# Editing a nanobody against an archaeal PIN domain-containing protein

The target was a PIN domain-containing protein from Archaea.

Target sequence: MSDNIFDSSAIINCIKAGKADKLLGQYTIELTKFEIGNYIWKRRSGLTEEECLKILRSILVLIESMNLLQVNFEEVMMIALKENITFYDASYLQAAIQYKLKLVTDDLKLYGVACKYVKSLRSLNL

Starting nanobody, numbered sequentially along the chain: QVQLVESGGGSVQAGGSLRLSCAASGYTDSILYIAWFRQAPGKGDERVAVIFTKSGSTNYADSVKGRFTISQDNAKNTVYLQMNSLKPEDTALYYCASFYLDERKRMRYNWGQGTQVTVSS

The predicted pose of the binder on its target:
């Protein structure tokens, strides 16, 4: 039974560490696709268009092997305001709370906040 | 770099079976997954099946679940796609692709030339 939700930082670092199989059947949210796209776009210097598209396709195949959860936007807002974190970070935390999952993140601010609510891990500890 | 060569395509009547092979060579120890894609005339690419080579875990497109099986033979560095109960809409160029890390841990993606599958009604 799978019990982890991953944010985009943790997904990327799992891939870089050769731990992509730790993502299989685990959870994330739709926002991750946009964050991955933006990650590649920000690093476009030194890459061709074809290379950017190849990397994007390859990571999207991996995300298709995960389960995408819905978030409660009003609860996301309440968390974001209470903890002074972005709406985007709060979306991962709200999903972790709602579905009773551990949060895997390498964003240190989100990690620190999330530990008040759910068990939280960094990708290196998987 | 990982190189991929597909084989096993051909023509078959609806209801028939084919087994495709994807032979991998090069830096195969760092492969994260191998996936089969298909490209039908006038359509974009569809990911058909994926196998994560370390764990053996698999995932399938809804259109092929229950009919297609992806598997691997690590001794031969080869991934297979067993296609049963074939339908005319399965007609496509089938190719495999690999997501891997090179020796400097950079994300790499490569694919083969493909093998044609034609299903007659």

All structures and binding effects described here were computed, and none was measured.

## L32H/Y33L/M107V

The variant L32H/Y33L/M107V ranked far lower than the starting design, which remained the incumbent. In the original CDR1, Leu32 lay against target Gly18 and Ala20, while Tyr33 touched target Val61 and hydrogen-bonded to the backbone of target Ser58. In CDR3, Met107 covered target Ile15, Lys16 and Ile59. The edits made the first position more polar, removed the ring and hydroxyl from the second and shortened the third. The variant could not be placed reliably on the target, and no one edit could be blamed.

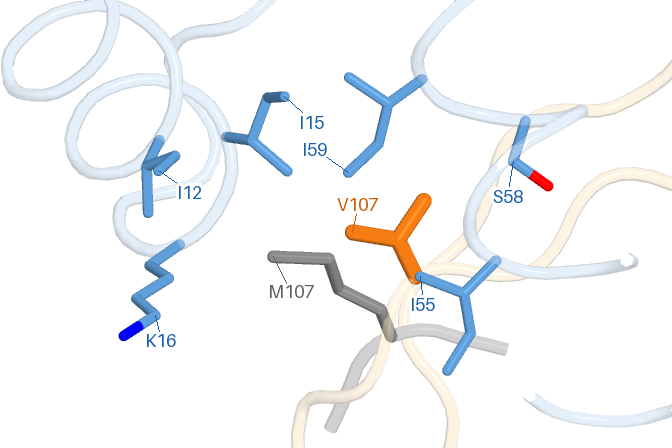
Binder edit M107V, with the old side chain in gray, the new one in orange and target residues, including Ile15, Lys16 and Ile59, in blue. These views use one predicted model apiece and draw its polar contacts as dashes; only those that persist from model to model count as bonds in the text.

## M107L

On its own, M107L was computed to be strongly unfavorable. No dependable binding geometry emerged, so the new contacts were unknown. Leucine is hydrophobic and similar in size to methionine, which suggested that the patch around target Ile15 and Ile59 needed the reach and flexibility of an unbranched chain.

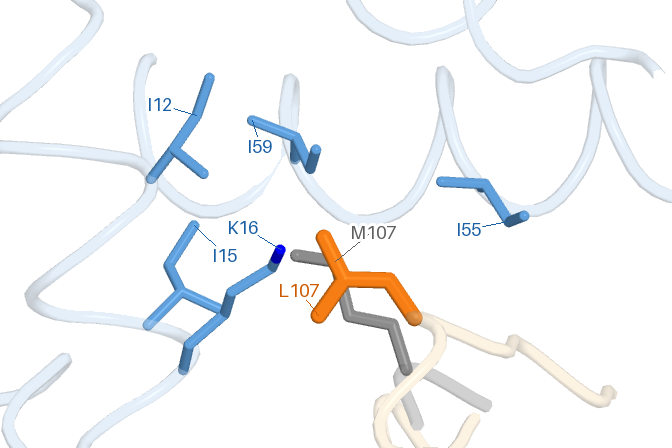
Binder edit M107L beside target Ile12, Ile15, Lys16, Ile55 and Ile59.

## Y33F

Y33F gave a much poorer predicted binder than the incumbent. Phenylalanine kept the CDR1 ring that had rested on target Ser58 and Val61, but lacked the hydroxyl. Losing the hydrogen bond to the Ser58 backbone was the likeliest cause, although the modelled complex was too uncertain to confirm it.

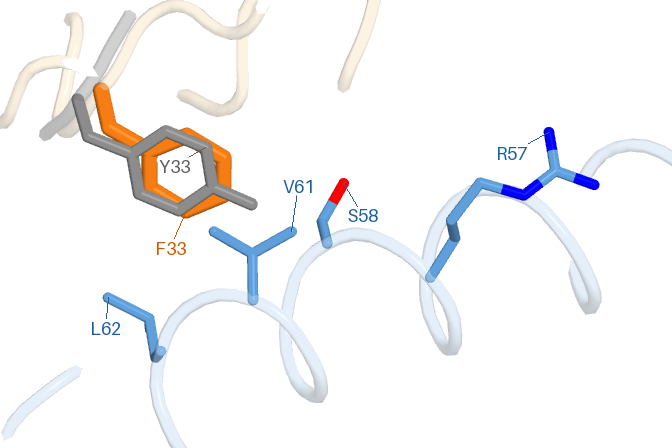
Binder edit Y33F with target Arg57, Ser58, Val61 and Leu62.

## Y33R

Y33R was expected to reduce affinity sharply, and its placement on the target was unresolved. Arginine can donate hydrogen bonds, but here it replaced a rigid ring with a flexible, charged chain. That probably suited neither the nonpolar surface of target Val61 nor the nearby positive charge of target Arg57.

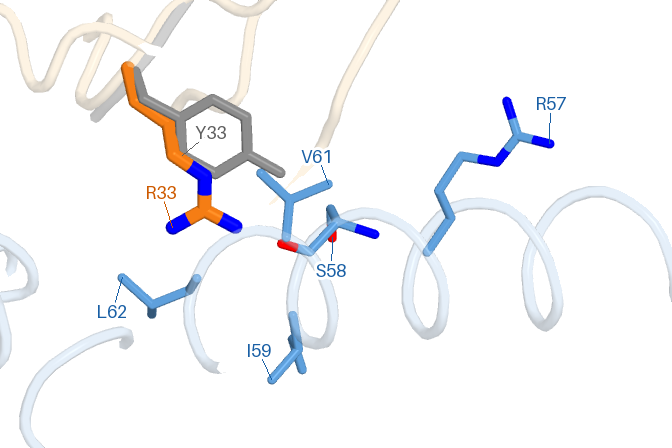
Binder edit Y33R, with the variant laid onto the earlier design's pose, near target Arg57, Ser58 and Val61.

## S55D

The CDR2 edit S55D ranked far below the incumbent. Binder Ser55 had only grazed target Asp21, and the variant yielded no trustworthy complex. Repulsion between neighboring carboxylates was a plausible explanation, since even a marginal position can be costly when it brings in a like charge.

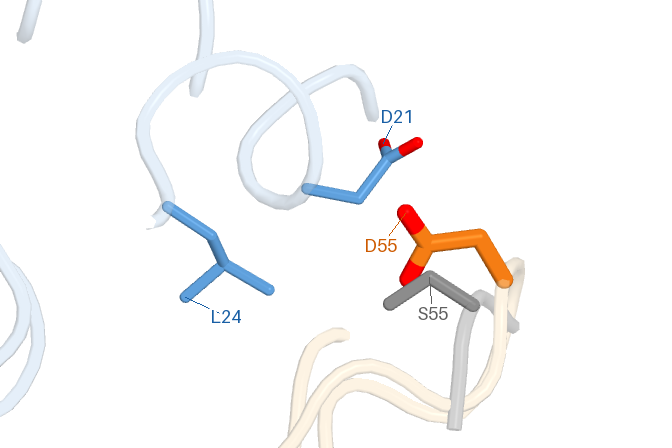
Binder edit S55D next to target Asp21 and Leu24.

## Y109L

Y109L left predicted binding about the same and was not carried forward. In CDR3, Tyr109 had lain across target Lys54, Arg57 and Ser58, whereas leucine reached only Lys54. Binder Leu32 also lost its contact with target Ala20. With so little consequence from these losses, the aromatic ring at position 109 appeared dispensable.

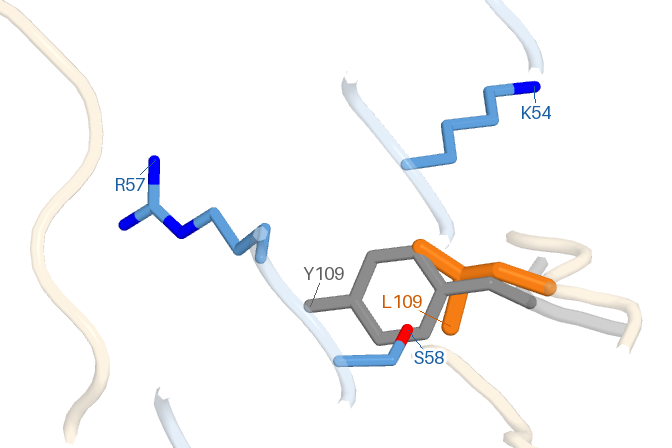
Binder edit Y109L alongside target Lys54, Arg57 and Ser58.

## F99W

With F99W, the nanobody was predicted to bind far more weakly. Phe99 of CDR3 had sat against target Ile15, Ser58 and Ile59, a largely hydrophobic surface formed by helices. The larger indole may not have fitted there, but no reliable model of the complex was available to show a clash.

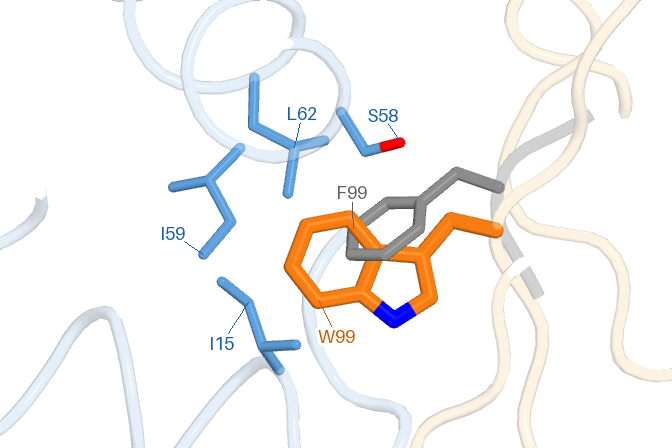
Binder edit F99W among target Ile15, Ser58, Ile59 and Leu62.

## F99Y

F99Y was also computed to be highly unfavorable, and it left the binding geometry uncertain. The edit added only a hydroxyl to the ring. Burying that polar group against target Ile15 and Ile59 without a hydrogen-bond partner could have accounted for the loss.

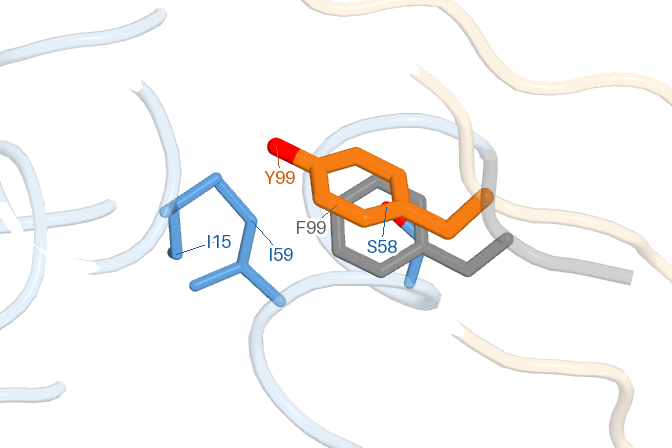
Binder edit F99Y with target Ile15, Ser58 and Ile59.

## Y33M

The Y33M variant was a far poorer predicted binder, with no settled position on the target. Methionine could in principle have covered target Val61, but it could not replace tyrosine's hydrogen bond to the target Ser58 backbone. Together with the phenylalanine and arginine results, this suggested that binder position 33 needed a hydroxyl held on a rigid ring.

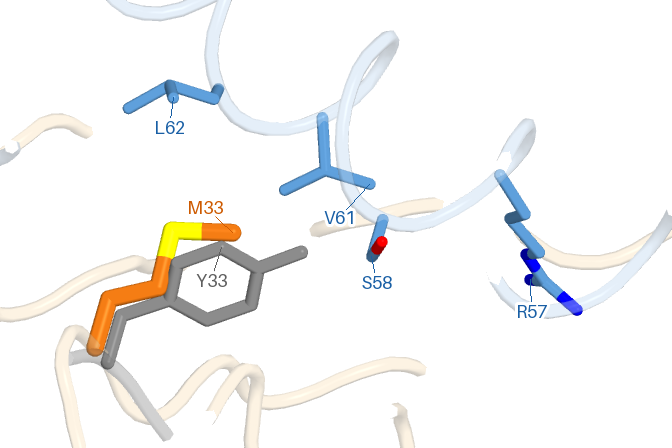
Binder edit Y33M near target Arg57, Ser58, Val61 and Leu62.

## Y109V

Y109V was expected to enhance affinity, and this variant became the incumbent. Valine gave up tyrosine's contacts with target Arg57 and Ser58, kept target Lys54 and picked up target Ile55. Framework Phe37 of the binder also gained a contact with target Val61. Leucine had not engaged Ile55, so the compact, beta-branched shape of valine may have seated better against this helix.

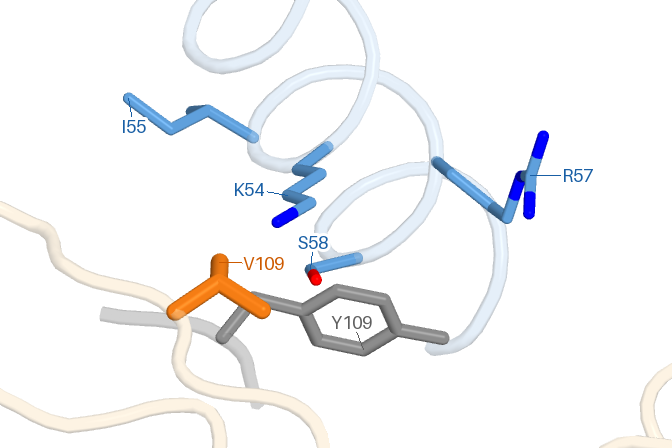
Binder edit Y109V beside target Lys54, Ile55, Arg57 and Ser58.

## Y33W/F52Y/F99G

Y33W/F52Y/F99G ranked far lower than the new incumbent, and the nanobody shifted on the target. Binder Trp33 still touched target Ser58 and Val61, but lost the backbone hydrogen bond and the contact with Leu62. In CDR2, Phe52 had covered target Ala20, Asp21, Leu24 and Leu62, while Tyr52 instead hydrogen-bonded to the backbone of target Val61 and Ser65. Binder Gly99 made no persistent contact where phenylalanine had met target Ile15, Ser58, Ile59 and Leu62.

Other contacts rearranged as well. Binder Lys105 formed a backbone hydrogen bond with target Gly18, and binder Leu32 moved from Gly18 to target Asp21. The new hydrogen bonds apparently did not repay the lost hydrophobic packing, though the effects of the edits could not be separated.

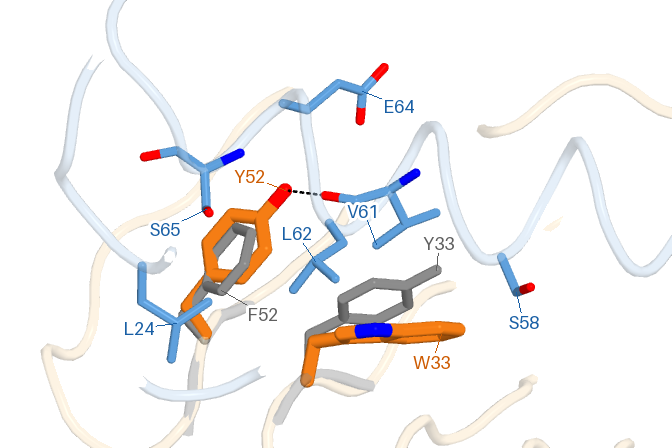
Binder edits F52Y and Y33W, with the old binder laid onto the new pose, near target Leu24, Ser58, Val61, Leu62 and Ser65.

## S57K/R108H/V109E

The S57K/R108H/V109E variant was predicted to bind more tightly and became the incumbent, with all three edits carried forward. In CDR2, Ser57 had only brushed target Leu24. Binder Lys57 lay against that leucine, formed a salt bridge with target Asp21 and hydrogen-bonded to its backbone. Nearby, binder Ser55 gained a hydrogen bond to Asp21, and binder Asn59 came against target Leu24 and Ser65.

In CDR3, Glu109 kept the contact with target Lys54 and traded valine's contact with target Ile55 for a salt bridge to target Arg57 and a hydrogen bond to target Ser58. Binder Arg108 had scarcely reached target Glu51, and His108 had no stable partner. The new charge pairs were the likeliest source of the gain, but this variant did not isolate any edit's share.

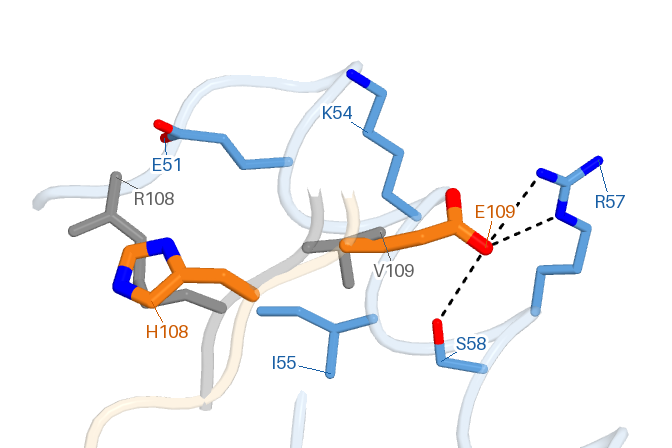
Binder edits V109E and R108H with target Glu51, Lys54, Ile55, Arg57 and Ser58.

## F99S

F99S was expected to reduce affinity greatly, and no credible complex was obtained. A small polar serine could hardly have covered target Ile15, Ile59 and Leu62 as binder Phe99 had. Since larger side chains had also fared badly, this site seemed to select for both the size and the nonpolar character of phenylalanine.

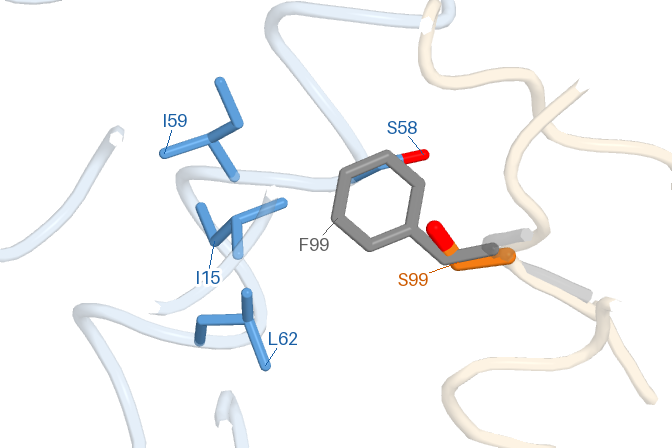
Binder edit F99S among target Ile15, Ser58, Ile59 and Leu62.

## S55Y/N59Q/M107W

Together, S55Y/N59Q/M107W were computed to be very unfavorable. Binder Tyr55 touched target Asp21 and Leu24, but lacked serine's hydrogen bond to Asp21. Binder Gln59 exchanged asparagine's contacts with target Leu24 and Ser65 for a hydrogen bond to the target Glu64 backbone. Binder Trp107 hydrogen-bonded to the target Ile15 backbone and lay toward Gly18 and Ala20, leaving the target Lys16, Ile55 and Ile59 surface that methionine had covered.

Binder Phe52 also lost target Ala20 and Asp21 while gaining Ser65. Uncovering the isoleucines was one plausible cost, consistent with the sensitivity of position 107, but the CDR2 edits could also have contributed.

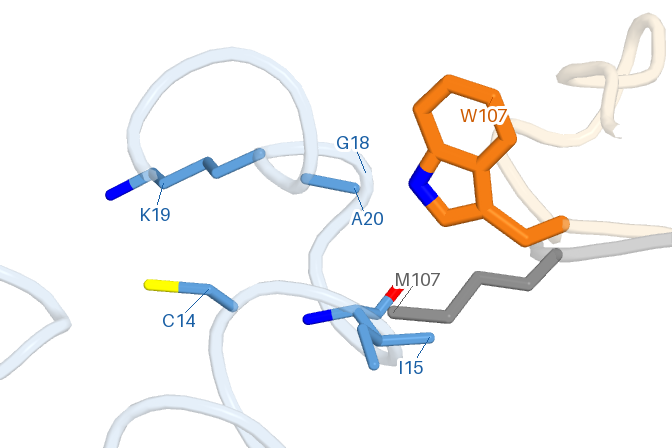
Binder edit M107W, with the old binder laid onto the new pose, beside target Ile15, Gly18 and Ala20.

## E109D

E109D gave a poorer predicted binder than the incumbent. Binder Asp109 still touched target Lys54 and hydrogen-bonded to target Ser58, but the salt bridge with target Arg57 was gone. The charge was unchanged and the chain one methylene shorter, so glutamate's advantage probably lay in reaching the arginine.

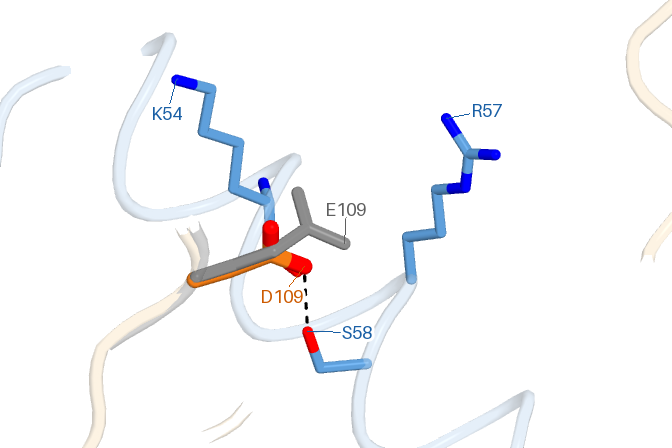
Binder edit E109D next to target Lys54, Arg57 and Ser58.

## F99Y/K105T/E109I

The F99Y/K105T/E109I variant was predicted to bind much more weakly, and its contacts could not be assigned with confidence. Isoleucine removed the binder carboxylate that had engaged target Arg57 and Ser58, while binder Lys105 had made only glancing contact with target Lys16. F99Y had been very damaging alone in the starting design and might have sufficed here, leaving the cost of the other edits unknown.

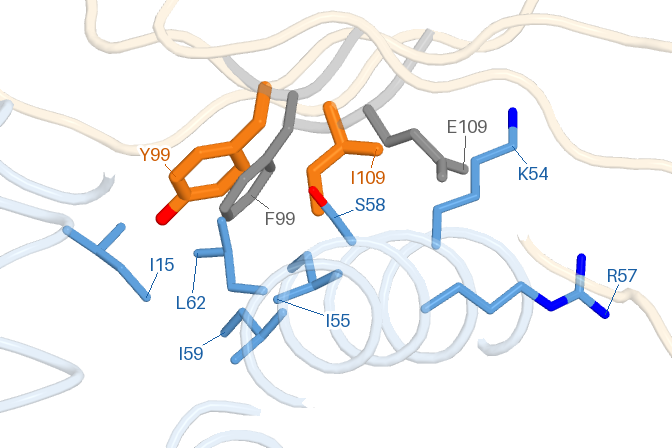
Binder edits F99Y and E109I with target Ile15, Lys54, Arg57, Ser58, Ile59 and Leu62.

## Y33R/S55N/T58S

Y33R/S55N/T58S ranked far beneath the incumbent and gave no well-defined complex. It replaced both binder Tyr33, which had hydrogen-bonded to the target Ser58 backbone, and binder Ser55, which had hydrogen-bonded to target Asp21. Binder Thr58 had only skimmed target Leu24. The earlier result for Y33R alone made it the main suspect, without clearing the other edits.

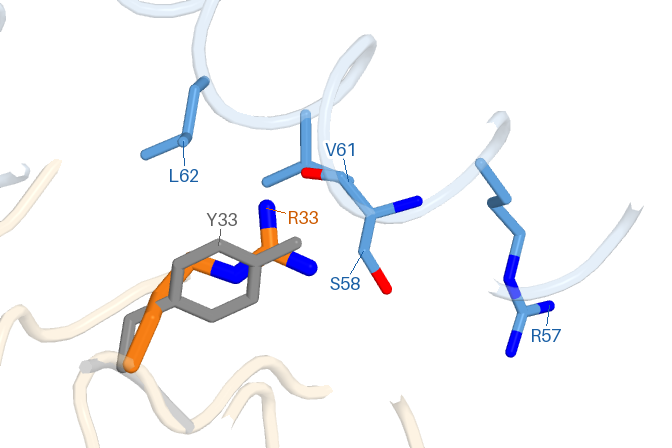
Binder edit Y33R, with the variant laid onto the earlier design's pose, alongside target Arg57, Ser58, Val61 and Leu62.

## N59S

N59S was computed to be roughly neutral, and the incumbent was retained. Binder Asn59 had rested against target Leu24 and Ser65, which the shorter serine hardly reached. Those contacts therefore seemed to contribute little.

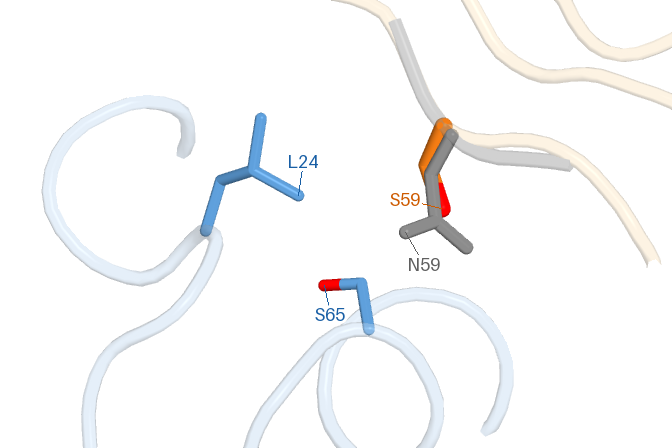
Binder edit N59S near target Leu24 and Ser65.

## The best design and what the predictions favored

The best design was the S57K/R108H/V109E variant, which differed from the starting nanobody by S57K/R108H/Y109E. It ranked far higher than the start, and its interface was modelled with confidence.

Final sequence: QVQLVESGGGSVQAGGSLRLSCAASGYTDSILYIAWFRQAPGKGDERVAVIFTKSGKTNYADSVKGRFTISQDNAKNTVYLQMNSLKPEDTALYYCASFYLDERKRMHENWGQGTQVTVSS

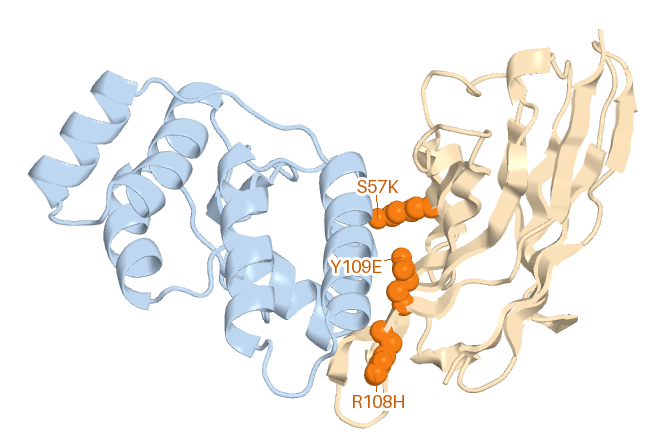
The whole final complex, with the target in pale blue, the binder in pale orange and the side chains that differ from the start as orange spheres.

The predictions favored a closely fitted hydrophobic center. Binder Phe99 covered target Ile15, Ile59 and Leu62, and the flexible binder Met107 spanned target Ile15, Lys16, Ile55 and Ile59. Binder Tyr33 supplied both a ring against target Val61 and Leu62 and a hydrogen bond to the target Ser58 backbone. Every replacement tried at these positions, alone or in combination, ranked far lower. Binder Phe52 extended this surface toward target Leu24, although it was never edited alone.

Around that center, the predictions favored complementary charges with enough reach. Glutamate at binder position 109 joined framework Phe37, Asp45 and Tyr95 around target Arg57, and was preferred to the shorter aspartate. Target Asp21 was met by a small, neutral hydrogen-bond donor in binder Ser55 and a long, positive side chain in binder Lys57, whose separate contribution remained untested. Binder position 59 accepted either asparagine or serine. The changes to avoid, by these predictions, were a negative charge at binder position 55, loss of the tyrosine hydroxyl at 33, a branched replacement for methionine at 107, and a larger, smaller or more polar side chain at 99.